Student: The target is ribosomal silencing factor RsfS from Nitrospirales: MNPRSKALEAAQAAIETKARDIVIFEVGELTTIADYMVICSAQSHRQVQAVMRHVENRLKNLKTLPQSIEGTEAAVWILMDYGDIMVHIFTNDIREYYGLDSVWGDAPSQVFENEPSTMAAGRTMG

The starting nanobody, numbered sequentially along its chain, is: QVQLVESGGGLVQPGGRLRLSCAASGFIELILVVQWYRQSPGTERELVAAIRAHNGATDYGDSVKGRFTISRDNAKTTVYLEMNSLKPEDTATYYCSAILFPKEYWGRGTQVTVSS

All structures and binding effects here are computed rather than measured.

In the first trial, how would Leu32Asp change the binder's engagement with the target?

Tutor: It is predicted to weaken engagement greatly. The binder's Leu32, in CDR1, rests against target Tyr98 and Leu100, and with aspartate there is no reliable bound pose. A short, charged side chain probably suits this hydrophobic patch poorly. The starting design remains our baseline.

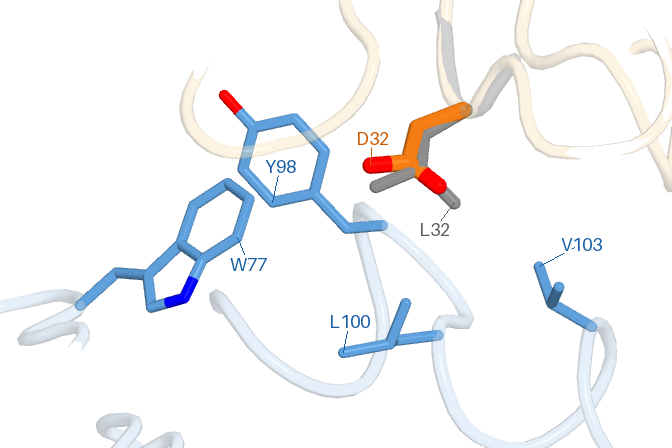
Leu32Asp laid onto the earlier pose, with the old side chain gray, the new one orange, and target Trp77, Tyr98, Leu100 and Val103 blue. Only one of the repeated predictions is pictured each time, with dashes for its possible hydrogen bonds; only those that persist from model to model count as bonds in the text.

Student: Would His54Phe, Ile99Val and Phe101Leu together leave it binding any differently from the baseline?

Tutor: Yes, more weakly, by prediction. In CDR2, His54 hydrogen-bonds to the backbone of target Glu96 and Tyr97, whereas phenylalanine only lies against Tyr98, Gly99 and Ser102. In CDR3, Val99 keeps target Tyr98 and adds Trp77. Binder Phe101 reaches target Ile33, Met37, Trp77, Met86, His88, Leu100 and Trp104, but leucine meets only Leu79. Either loss could outweigh the contacts gained elsewhere, and this trial cannot separate them.

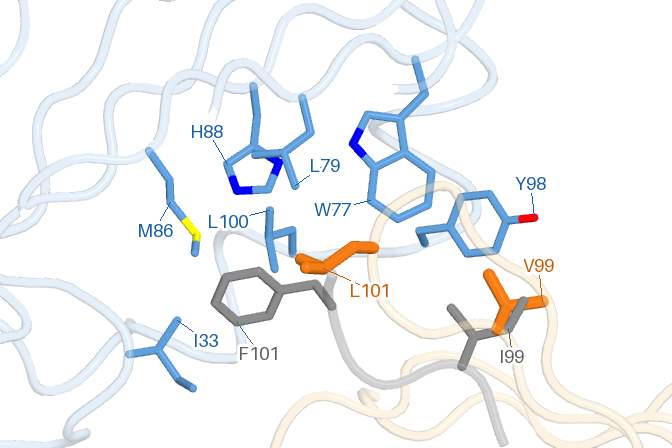
Phe101Leu and Ile99Val among target Ile33, Trp77, Leu79, Met86 and Tyr98.

Student: Characterise the effect of Asp59Gly on binding.

Tutor: Unfavourable: predicted binding suffers badly. Asp59 in the binder's CDR2 hydrogen-bonds to target Tyr97, and the glycine variant cannot be placed with confidence. Glycine removes the acceptor and makes the backbone more flexible, either of which may matter.

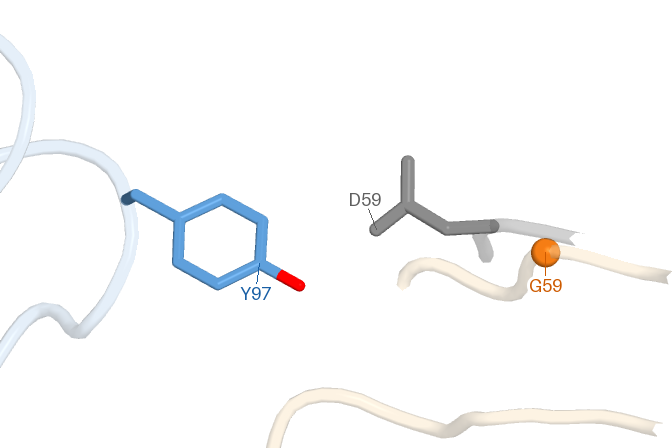
Asp59Gly beside target Tyr97.

Student: How would Arg52Lys change engagement?

Tutor: It sharply weakens modelled engagement. Arg52 in the binder's CDR2 lies against target Tyr97, while lysine yields no dependable complex. The positive charge is preserved, so arginine's flat guanidinium group, which suits an aromatic neighbour, may be what counts.

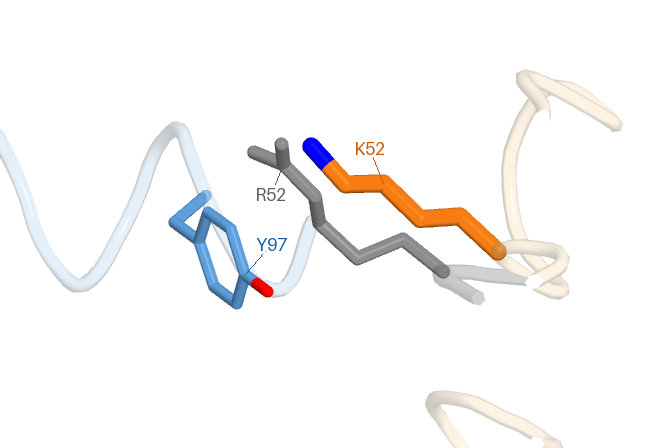
Arg52Lys beside target Tyr97.

Student: Would Arg52Tyr bind any differently from the baseline?

Tutor: Yes, it is expected to bind far more weakly. No convincing pose replaces the one with arginine against target Tyr97. Since neither lysine's charge nor tyrosine's flat ring is enough, the position may need arginine's combination of reach, shape and charge.

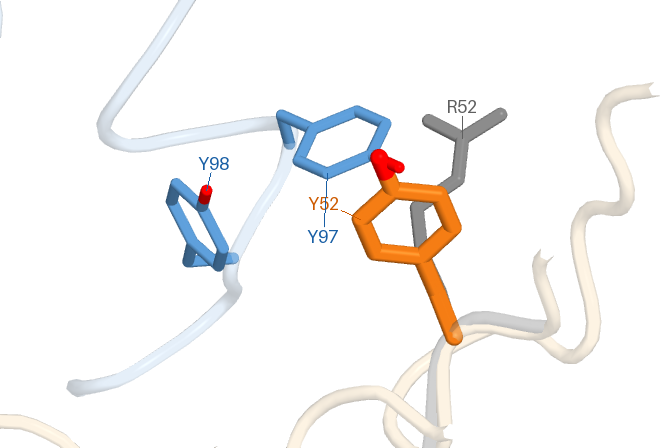
Arg52Tyr laid onto the earlier pose, near target Tyr97 and Tyr98.

Student: Characterise the effect of Phe101Leu on its own.

Tutor: Unfavourable: computed binding suffers. The binder's phenyl ring spans a largely hydrophobic surface including target Ile33, Met37, Met86 and Trp104. Leucine touches just Leu79, and a new contact between binder Pro102 and target Trp77 apparently does not compensate. In this baseline the smaller side chain seems to cover too little, which may also account for some of the second trial's loss.

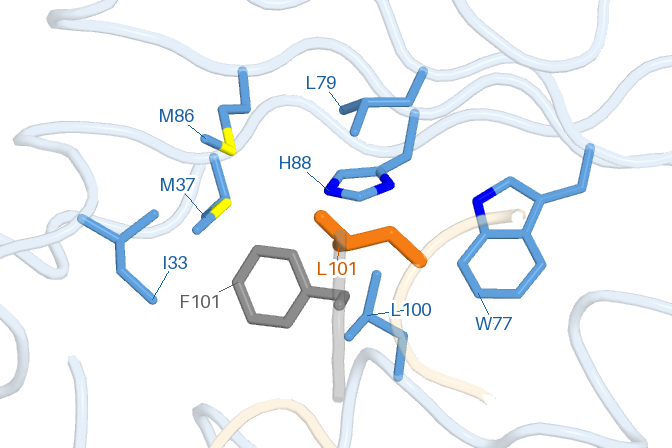
Phe101Leu among target Ile33, Met37, Trp77, Leu79 and Met86.

Student: How would Glu29Val, Ile99Leu and Pro102Tyr together change engagement?

Tutor: They weaken it severely in the prediction. In the baseline, Glu29 in CDR1 has no consistent partner, while CDR3's Ile99 touches target Tyr98 and Pro102 touches target Leu79. The variant's placement is too uncertain to read contacts from. A bulky tyrosine might crowd CDR3, but no single substitution can be blamed.

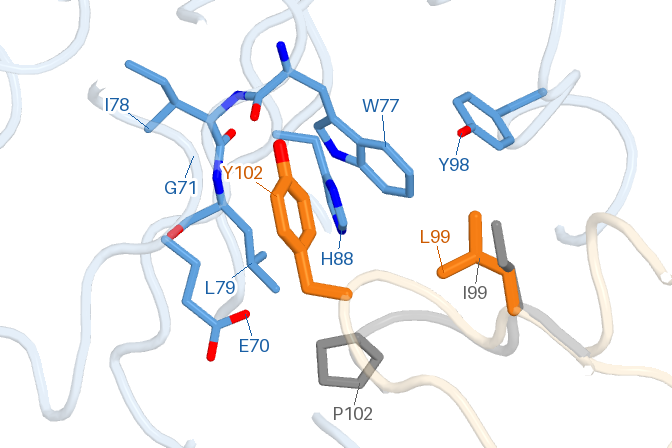
Pro102Tyr and Ile99Leu laid onto the earlier pose, near target Glu70, Trp77, Leu79 and Tyr98.

Student: Would Leu32Ile leave the nanobody binding any differently?

Tutor: Yes, much more weakly, as modelled. Leucine's fit against target Tyr98 and Leu100 gives way to an unresolved pose. Isoleucine is similarly hydrophobic but branches closer to the backbone, which suggests that shape matters here as well as greasiness.

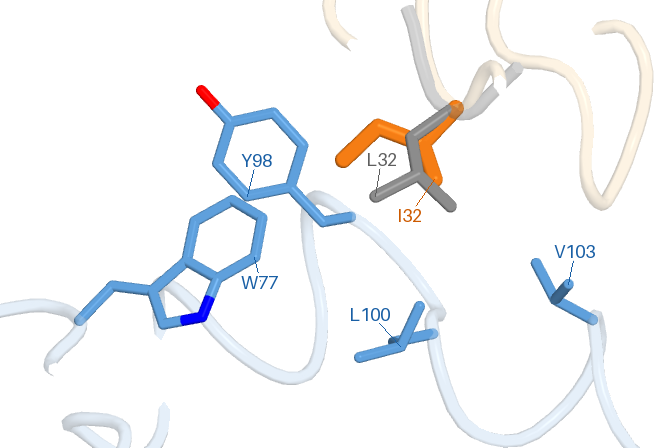
Leu32Ile near target Trp77, Tyr98, Leu100 and Val103.

Student: Characterise the effect of Val33Thr.

Tutor: Strongly unfavourable: predicted binding falls steeply. Val33 in the binder's CDR1 nestles against target Tyr97 and Tyr98, and threonine gives no trustworthy arrangement. The two are nearly the same size, so the likely cost is putting a hydroxyl where a methyl meets aromatic rings.

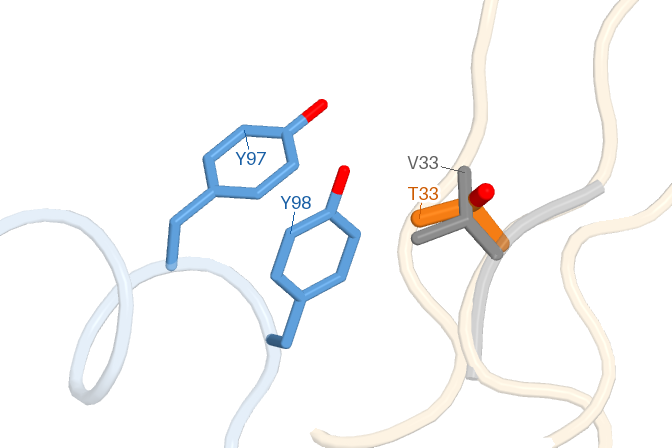
Val33Thr beside target Tyr97 and Tyr98.

Student: How would Val33Ser change engagement?

Tutor: It is predicted to weaken engagement greatly. Where valine touches target Tyr97 and Tyr98, serine leaves the binder without a clear placement. Serine is both polar and smaller, so together with threonine it suggests that these tyrosines favour a nonpolar partner.

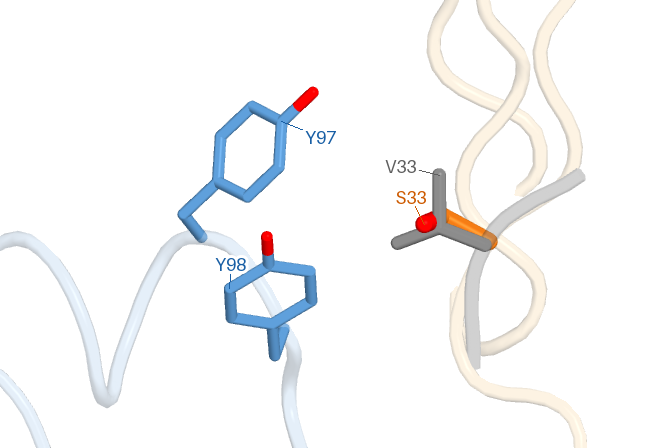
Val33Ser beside target Tyr97 and Tyr98.

Student: Would Leu32Lys bind any differently from the baseline?

Tutor: Yes, far more weakly, by computation. Leucine sits against target Tyr98 and Leu100, but no credible complex emerges with lysine. Despite its long hydrocarbon stem, lysine lacks leucine's branch and carries a charge that is probably costly to bury. The baseline is still the starting design.

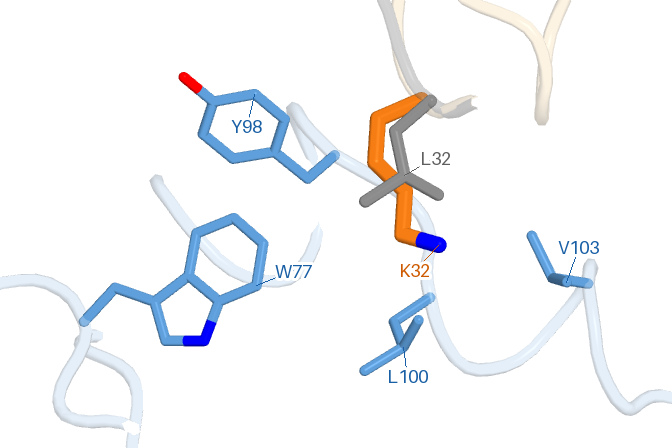
Leu32Lys near target Trp77, Tyr98, Leu100 and Val103.

Student: Characterise the effect of Pro102Ala.

Tutor: Favourable: predicted binding improves. This CDR3 position trades target Leu79 for Trp77. Binder Phe27 and Leu30 gain contact with target Ile33, and binder Lys103 reaches target Glu70. Next door, binder Phe101 now rests on a narrower patch of target Ile33, Leu79 and Met86. Releasing proline's backbone constraint may let the loops settle differently. Ala102 joins the baseline.

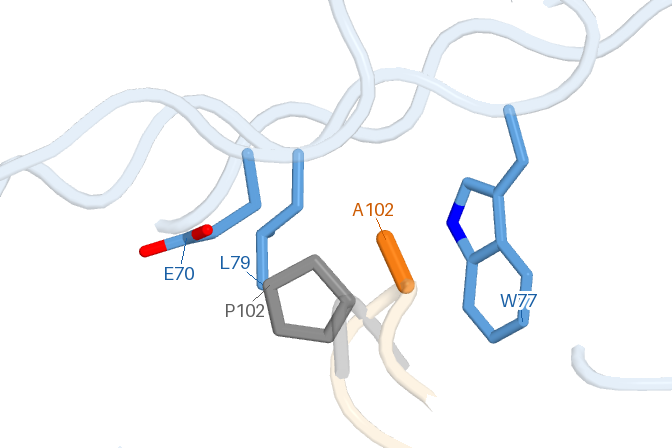
Pro102Ala with the old binder laid onto the new pose, near target Glu70, Trp77 and Leu79.

Student: How would Phe101Val change this baseline's engagement?

Tutor: It weakens modelled engagement drastically. Phenylalanine bridges target Ile33, Leu79 and Met86, whereas the valine variant has no reliable pose. Valine is hydrophobic too, but is probably too short to span that patch.

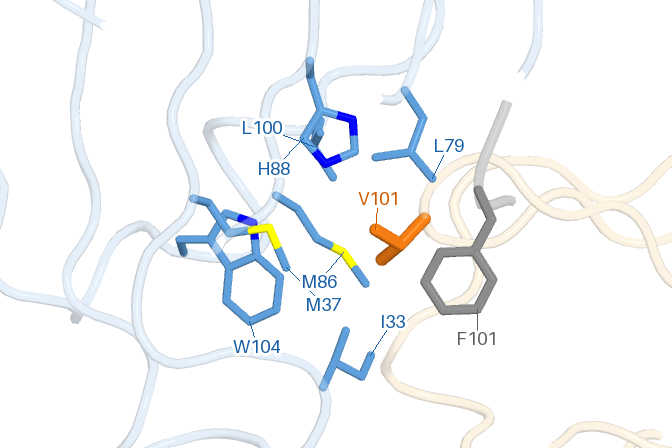
Phe101Val among target Ile33, Met37, Leu79 and Met86.

Student: Would Phe101Leu, now alongside Ala102, bind any differently from the baseline?

Tutor: Yes, more strongly, according to the prediction. Leucine keeps the ring's contacts with target Ile33, Leu79 and Met86, and binder Glu29 picks up target Thr31. Beside Pro102, the same substitution reaches only target Leu79 and fares worse. Alanine plausibly positions the loop so that leucine fits, showing how a substitution's value can depend on its neighbour. Leu101 is carried forward.

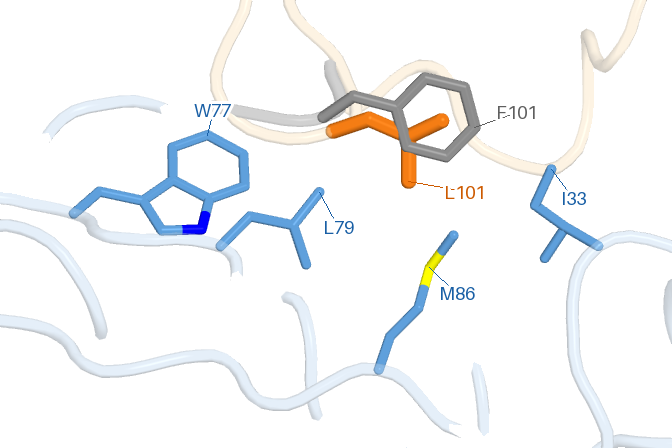
Phe101Leu among target Ile33, Trp77, Leu79 and Met86.

Student: Characterise the combined effect of Phe27His, Gly56Asp and Ile99Thr.

Tutor: Favourable: computed binding improves. His27 in CDR1 keeps phenylalanine's contact with target Ile33 and adds Thr32. Binder Thr99 touches target Trp77 and Tyr98, just as isoleucine does in the baseline, and position 56 in CDR2 has no persistent contact before or after. Binder Val33 also regains target Tyr97. The broader CDR1 contact might help, but no substitution is isolated, so none earns the credit alone. All three enter the baseline.

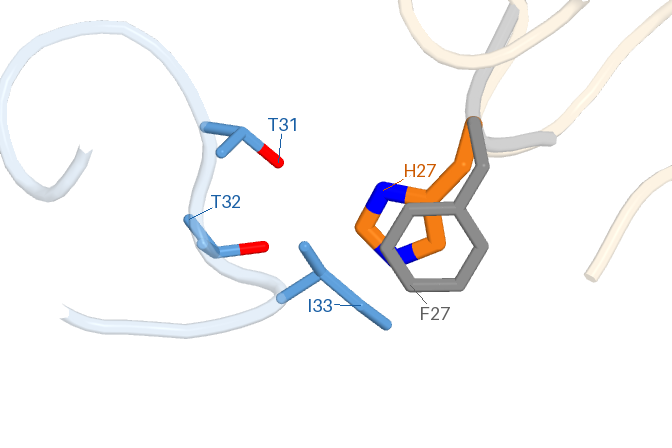
Phe27His beside target Thr31, Thr32 and Ile33.

Student: How would His27Phe, Thr99Pro and Ala102Pro together change engagement?

Tutor: They are expected to weaken it greatly. In the baseline, His27 meets target Thr32 and Ile33, Thr99 meets target Trp77 and Tyr98, and Ala102 shares that tryptophan. The variant cannot be positioned with any certainty. Two prolines could distort CDR3, although their effects cannot be separated from each other or from the reversal at 27. The baseline stands.

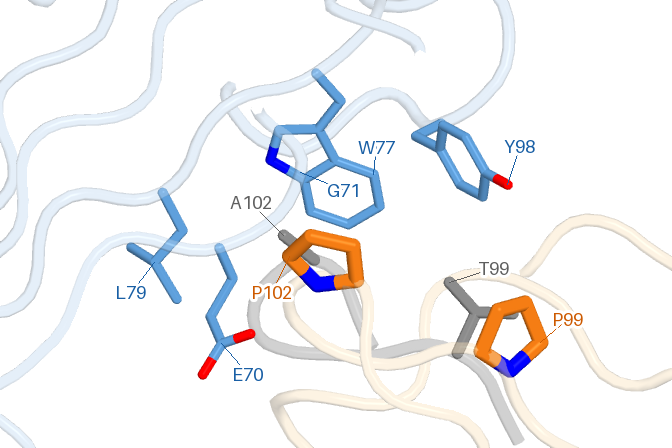
Ala102Pro and Thr99Pro near target Glu70, Trp77, Leu79 and Tyr98.

Student: Would Leu32Tyr leave the nanobody binding any differently?

Tutor: Yes, far more weakly in the prediction. Tyrosine keeps leucine's contacts with target Trp77, Tyr98 and Leu100, adds Val103 and hydrogen-bonds to Trp104, while binder Leu101 loses target Ile33. The larger ring may disturb the neighbouring fit, but the contacts do not explain so large a drop. Leu32 stays.

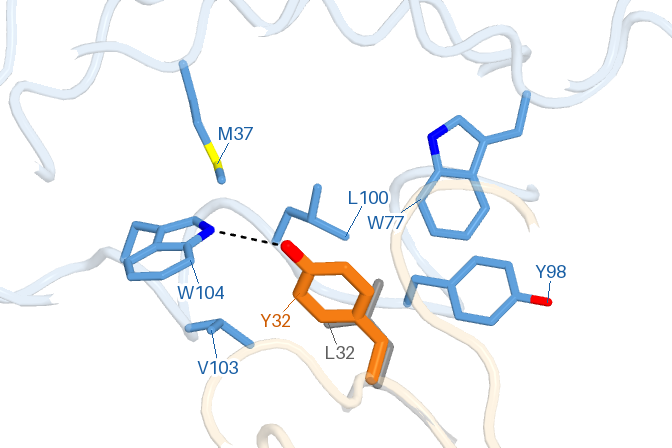
Leu32Tyr among target Trp77, Tyr98, Leu100, Val103 and Trp104.

Student: Which design comes out best overall?

Tutor: The one carrying Phe27His, Gly56Asp, Ile99Thr, Phe101Leu and Pro102Ala. It is predicted to bind far better than the starting design, with a confidently modelled interface. Its sequence is: QVQLVESGGGLVQPGGRLRLSCAASGHIELILVVQWYRQSPGTERELVAAIRAHNDATDYGDSVKGRFTISRDNAKTTVYLEMNSLKPEDTATYYCSATLLAKEYWGRGTQVTVSS

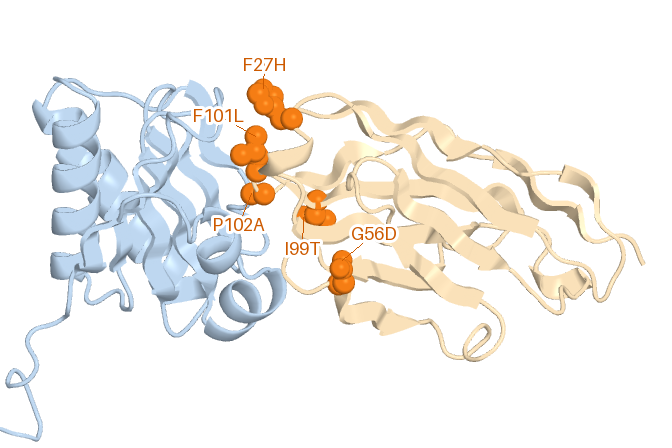
The whole final complex, with the target pale blue, the binder pale orange and the side chains that differ from the start as orange spheres.

Student: What does this target want from a binder?

Tutor: The predictions favour closely fitted cover for the target's helical Tyr97, Tyr98 and Leu100. On the binder, that means leucine at 32, where charged, differently branched and aromatic replacements all fare badly, and nonpolar valine at 33. Arginine is preferred at 52, against target Tyr97. Binder Asp59 is worth keeping over glycine, although its starting hydrogen bond is not among the final contacts.

For the target's strand residues Trp77, Leu79 and Met86 and its loop residue Ile33, they favour binder Leu101 paired with a small Ala102. With proline at 102, phenylalanine does better than leucine at 101. Elsewhere, binder His27, Glu29 and Leu30 meet the target loop from Thr31 to Ile33, binder His54 and Thr99 meet target Tyr98, and binder Lys103 meets target Glu70, though their separate contributions are untested.

The predictions argue against hydroxyls at binder position 33, a side chain as short as valine at 101, and proline at 102. They also discourage assuming that a similar side chain is a safe swap, or that extra contacts make a better fit.